# Mutating a minibinder against bacterioferritin

The target is bacterioferritin, an iron-storage protein of bacteria. The site is a helical surface and an adjoining loop, with hydrophobic side chains interspersed among polar and basic ones.

Target sequence: MELIAAKKDKIFQALNAILEHEMAGVVRYTHYSLMIIGHGRIPIVSWMRAQAQESLTHATQAGEMITHFGEHPSLKIAPLTETHKHNIDEILTESLEHEHGALKLYRELLALAEEAKSIILEEYARGLIVEEETHIGEVEKMLKRPF

The binder is a two-helix miniprotein of 63 residues, starting from this sequence: SFEEERQEAIKTTEGYLEWARREYKYYTEEVPDPNDPDTQADIEDLEFLIKALEDKLEFVKSQ

The helical part of the target site includes V26, V27, T30, L34, A52, Q53 and L56, along with the arginines R41 and R49. The loop contributes H72 through I77, plus L80.

All structures and effects on binding described here come from computational prediction, so treat them as plausible estimates rather than measurements. Each design is made from, and compared with, the best one so far, called the reference. Mutations are always in the binder.

## Design 1: T13V

T13V, in helix 1, is predicted to improve binding. Threonine and valine both only graze target I77, and elsewhere binder K56 loses its hydrogen bond to the backbone of target L75. Replacing a hydroxyl with a methyl may suit the neighborhood of an isoleucine, but the contacts do not really explain the gain. T13V enters the reference.

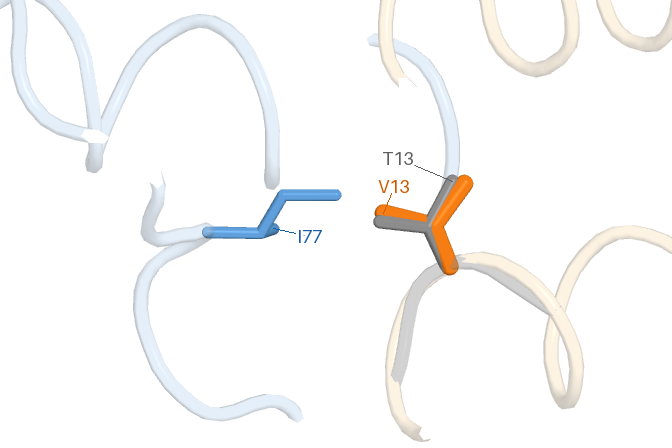
T13V beside target I77, with the old side chain in gray, the new one in orange and the target residue in blue. Only one of the repeated predictions is pictured each time, with dashes for its possible hydrogen bonds; the text follows the consensus of the predictions, so the two can differ.

## Design 2: E18K

The helix 1 charge reversal E18K is predicted to be tolerated, with essentially no change. Neither side chain makes a lasting contact with the target, which probably explains why the sign of the charge matters so little. The reference keeps E18.

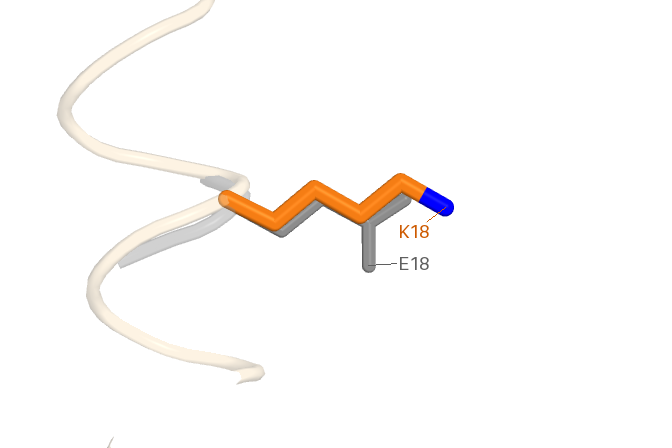
E18K, with no target residue near enough to be drawn.

## Design 3: D45H

D45H, in helix 2, is expected to enhance affinity. The aspartate lies against target R49 and forms a salt bridge with it. Histidine gives up that bridge but stays against R49, and it also reaches target T30, adding both packing and a hydrogen bond. Binder F48 picks up target V26, and binder K56 recovers its hydrogen bond to the L75 backbone.

An exposed salt bridge competes with water, so a fuller fit against the target may well be worth more here. D45H is carried forward.

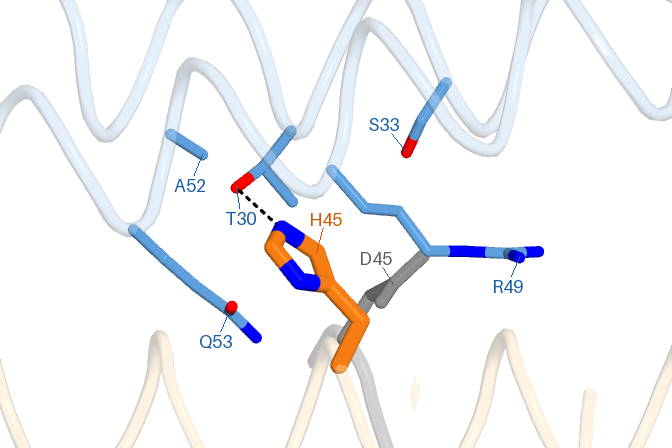
D45H among target T30, S33, R49, A52 and Q53.

## Design 4: Q63Y

Q63Y, at the binder's C-terminus, is disfavored by the calculation. Glutamine rests against target H72 and L75 and hydrogen-bonds to H72. Tyrosine touches the same residues but loses the hydrogen bond, suggesting that the ring adds too little to replace a well-placed amide. Q63 stays.

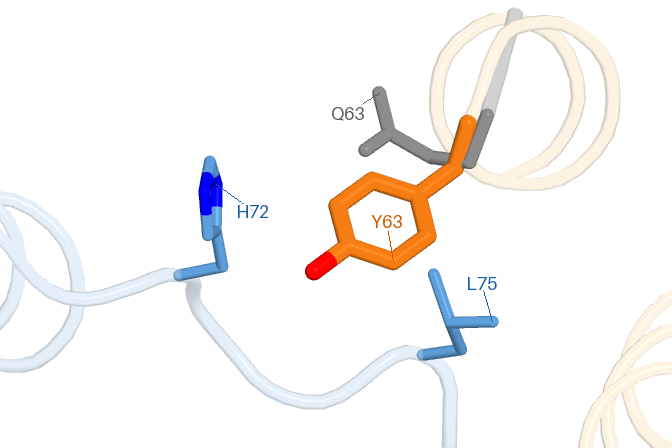
Q63Y next to target H72 and L75.

## Design 5: F48R

F48R, in helix 2, is predicted to be severely damaging. In the reference, the phenylalanine covers a largely nonpolar patch formed by target V26, A52, Q53 and L56. With arginine, the binder cannot be placed reliably, so there are no new contacts to interpret. A likely cause is the exchange of a hydrophobic ring for a flexible, charged group that is costly to bury. The mutation is dropped.

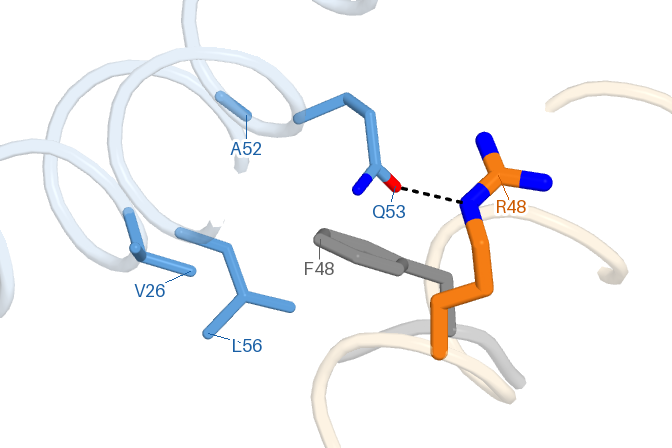
F48R with target V26, A52, Q53 and L56.

## Design 6: F48N

F48N is computed to be highly unfavorable. Again the prediction yields no trustworthy arrangement of the complex. Asparagine is neutral, so charge alone cannot account for both results at this position. The common factor seems to be the loss of nonpolar coverage over target V26, A52 and L56. The reference retains F48.

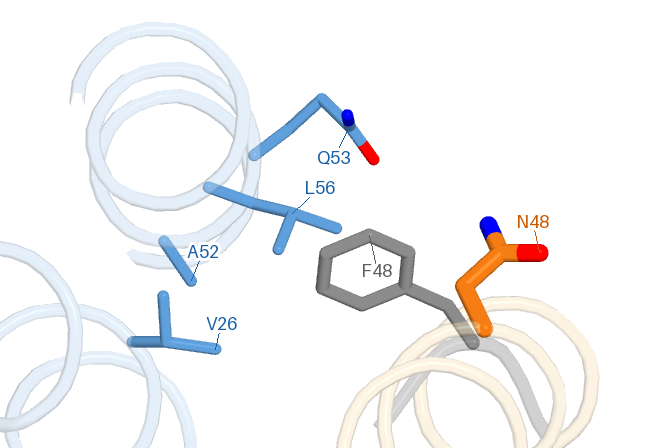
F48N with target V26, A52, Q53 and L56.

## Design 7: D42N+H45I

The helix 2 pair D42N+H45I is favored by the calculation. At binder position 42, asparagine preserves the contact with target L34 and replaces the salt bridge to R49 with a hydrogen bond. At position 45, isoleucine loses the hydrogen bond to target T30 but still fits against T30 and R49, and extends to Q53. Binder A41 now meets R49 too, while binder K56 loses contact with target M23.

Arginine has an aliphatic stem as well as a charged tip, and this design may benefit from engaging R49 through packing and a neutral hydrogen bond. Neither mutation is tested alone, so the credit belongs to the pair. Both join the reference.

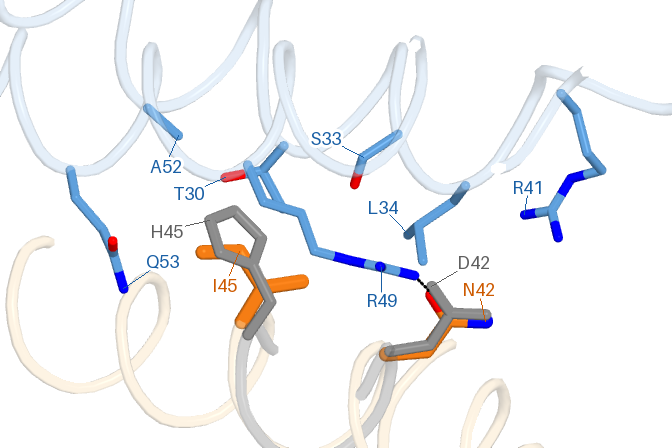
D42N+H45I amid target T30, S33, L34, R41, R49, A52 and Q53.

## Design 8: Y16L+A41L

Y16L+A41L is expected to reduce affinity. From helix 1, binder Y16 spans target V27, I77 and L80, linking the helical surface to the loop. Leucine reaches only V27. In helix 2, L41 touches target R49 just as alanine does, without finding a new partner. The lost loop contacts are the more visible explanation, although a cost from A41L cannot be excluded. Neither mutation is kept.

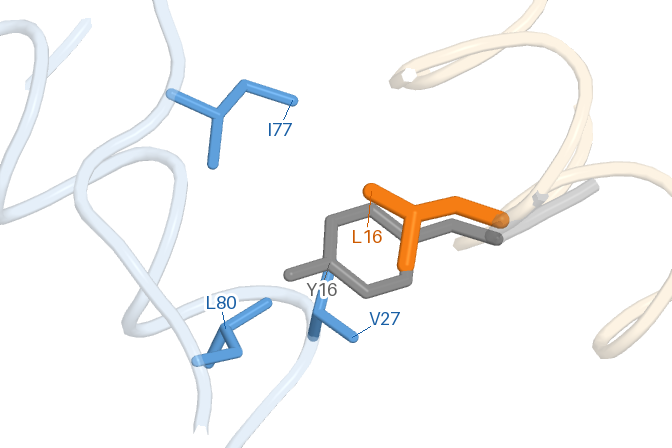
Y16L near target V27, I77 and L80.

## Design 9: A9V+F48L

Together, A9V+F48L are predicted to impair binding. Valine at position 9, in helix 1, keeps target L75 and adds K76. Leucine at position 48 holds on to target Q53 and L56 but no longer reaches V26 or A52. Binder I45 shifts from Q53 to A52, and binder K56 gains a hydrogen bond to the backbone of target K76.

The added loop contacts may fail to offset poorer coverage of the F48 patch, though the two mutations cannot be separated here. The reference is unchanged.

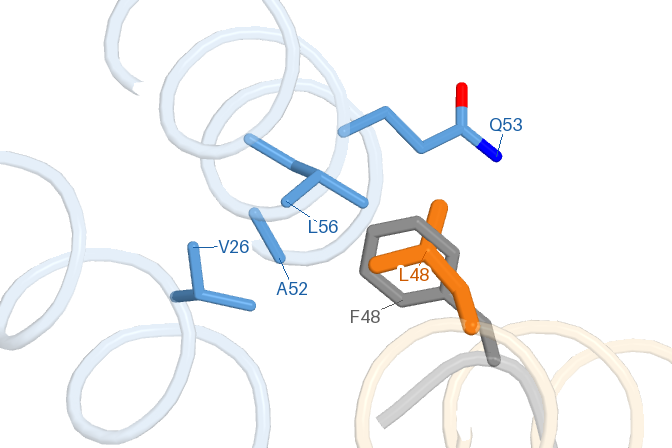
F48L against target V26, A52, Q53 and L56.

## Design 10: D38A+I45A

D38A+I45A, which shortens two helix 2 side chains, is computed to be unfavorable. In the reference, binder D38 forms salt bridges with target R41 and R49, whereas A38 has no persistent partner. A45 retains R49 but loses target T30 and Q53.

The effects spread: binder E23 and Y27 both come off target L34, and binder A41 trades its packing against R49 for a hydrogen bond from its own backbone. Binder K56 regains target M23. Lost charge pairing, lost packing or both could be responsible, and the design is set aside.

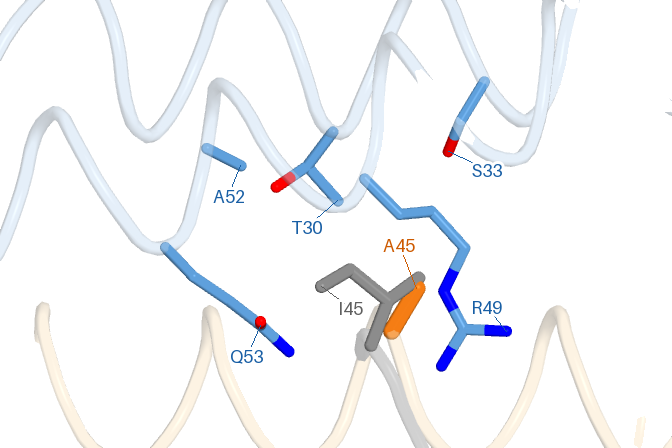
I45A with target T30, S33, R49, A52 and Q53.

## Design 11: A41W+N42W

A41W+N42W is strongly disfavored by the calculation. In the reference, these helix 2 neighbors sit against the target, A41 at R49 and N42 at L34, with N42 also hydrogen-bonding to R49. The double mutant has no dependable binding geometry. Adjacent tryptophans may simply be too bulky here, and the asparagine amide is gone as well, but the blame cannot be assigned to either position. Both mutations are discarded.

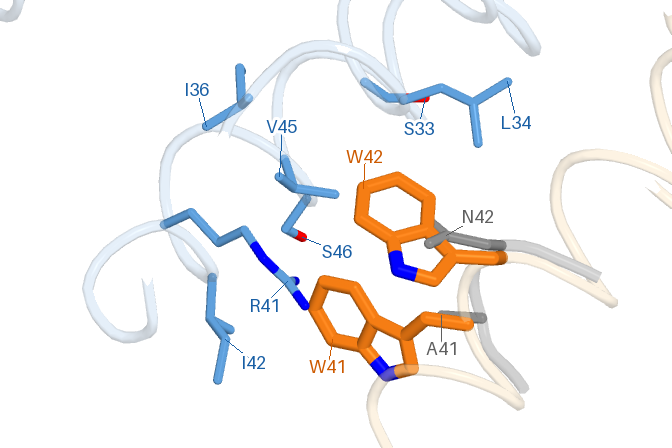
A41W+N42W with target S33, L34, I36, R41, I42, V45 and S46.

## Design 12: F48S

F48S is expected to reduce affinity sharply. Serine hydrogen-bonds to target Q53 but supplies none of the ring's packing against V26, A52, Q53 and L56. Binder I45 gains target A52 while losing R49. A hydrogen bond appears to be poor compensation for uncovering this patch, and F48 remains.

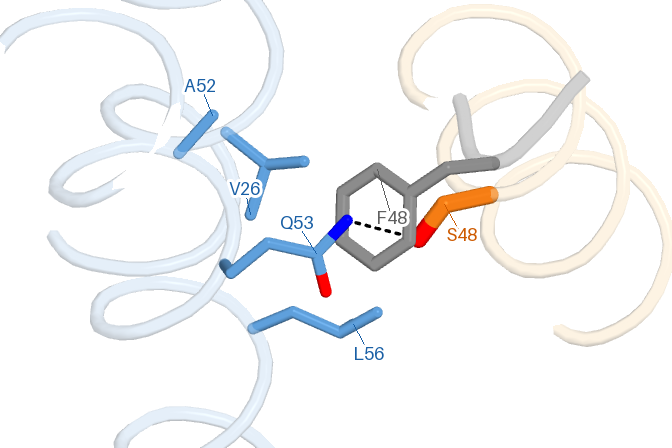
F48S beside target V26, A52, Q53 and L56.

## Design 13: F48L+Q63I

The combination F48L+Q63I is predicted to be damaging. As in design 9, leucine keeps target Q53 and L56 but misses V26 and A52, and binder I45 moves from Q53 to A52. At the C-terminus, isoleucine loses glutamine's hydrogen bond to target H72 and its packing against H72 and L75. Both mutations remove contacts, so either could contribute. Neither is adopted.

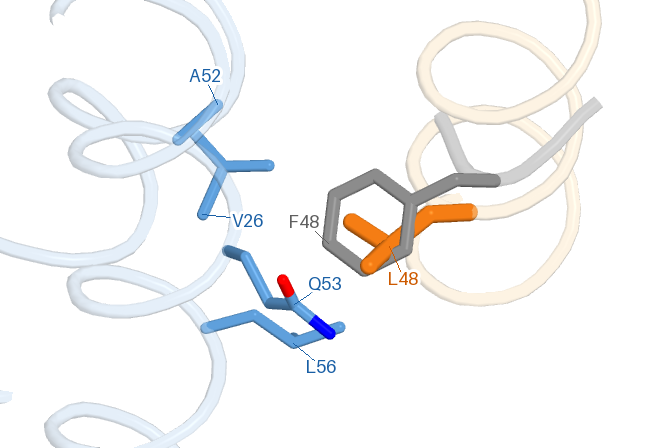
The F48L mutation of F48L+Q63I, with target V26, A52, Q53 and L56.

## Design 14: F48T

F48T is predicted to impair binding, though less drastically than F48S. Like serine, threonine exchanges the ring's packing for a hydrogen bond to target Q53, while binder I45 gains A52 and loses R49. Its extra methyl may preserve a little nonpolar coverage, but the contacts do not account for the milder penalty. The reference still carries F48.

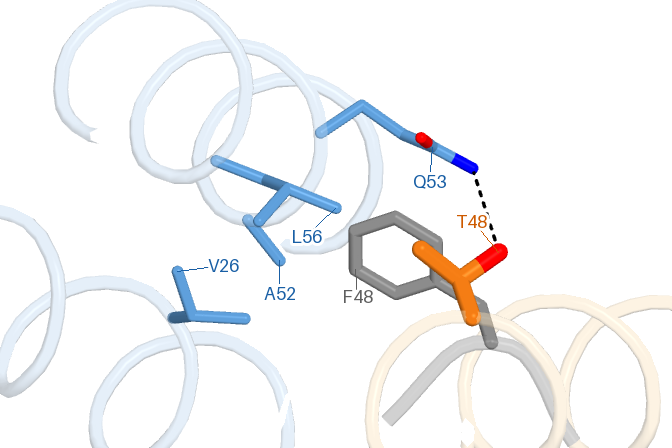
F48T near target V26, A52, Q53 and L56.

## Design 15: D36A

D36A, in the loop between the binder's helices, is computed to be about neutral. Neither residue engages the target consistently, so this carboxylate appears dispensable for the modelled interface. With no gain, the reference keeps D36.

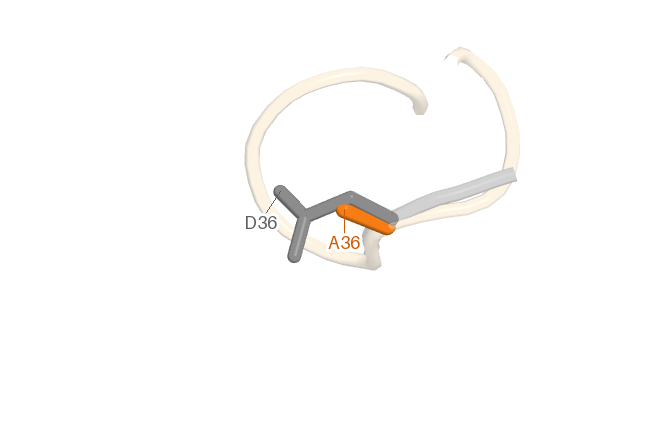
D36A, with no target residue close enough to show.

## Design 16: K56S

K56S, in helix 2, is predicted to impair binding greatly. The lysine lies along target L75 and hydrogen-bonds to the backbone of S74 and L75. With serine, the binder's placement becomes uncertain. Lysine can present its amino group to backbone carbonyls at the end of a long aliphatic arm, and serine is probably too short to provide either those bonds or the packing. K56 is retained.

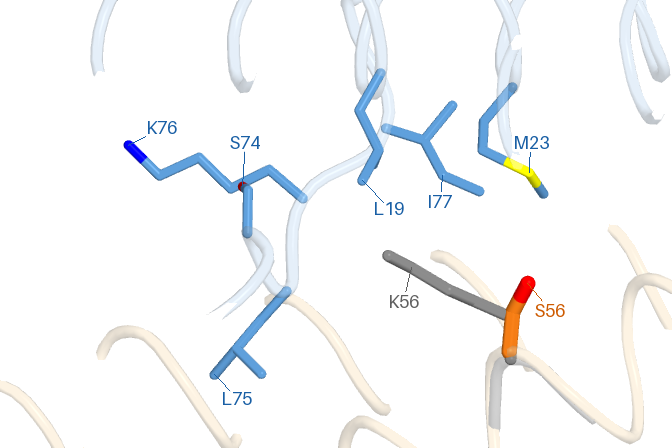
K56S laid onto the reference pose, with target L19, M23, S74, L75, K76 and I77.

## The resulting design

The best design is design 7, which carries T13V+D42N+D45I relative to the start. It is strongly favored over the starting design by the calculation, and its interface is predicted with confidence.

Final sequence: SFEEERQEAIKTVEGYLEWARREYKYYTEEVPDPNDPDTQANIEILEFLIKALEDKLEFVKSQ

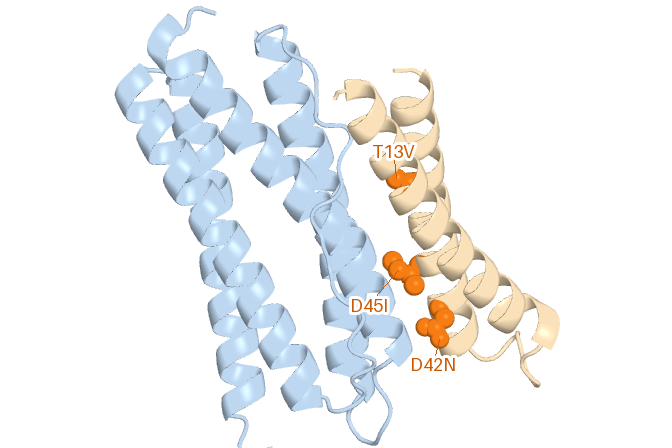
The whole final complex, with the target in pale blue, the binder in pale orange and the side chains of T13V+D42N+D45I as orange spheres.

## What this target wants from a binder

The predictions favor a large hydrophobic side chain at binder position 48, covering target V26, A52, Q53 and L56. Phenylalanine outperforms every polar or charged replacement tried. Leucine covers less and appears only in disfavored pairs.

Near target R49, they favor N42 together with I45, combining a neutral hydrogen bond with packing, while binder D38 supplies salt bridges to R41 and R49. Not every position facing an arginine needs an acid.

Along the target loop, the predictions favor the reach of binder K56 to the S74 and L75 backbone, and the hydrogen bond from binder Q63 to H72. Binder Y16 is probably worth keeping for its span from V27 to I77 and L80, though that evidence comes from a double mutant. Valine is preferred to threonine at position 13, for unclear reasons.

The changes to avoid, by these calculations, are polar residues at 48, serine at 56, paired tryptophans at 41 and 42, and trimming 38 and 45 together. Binder positions 18 and 36 lie outside the interface and accept the substitutions tried with little predicted effect.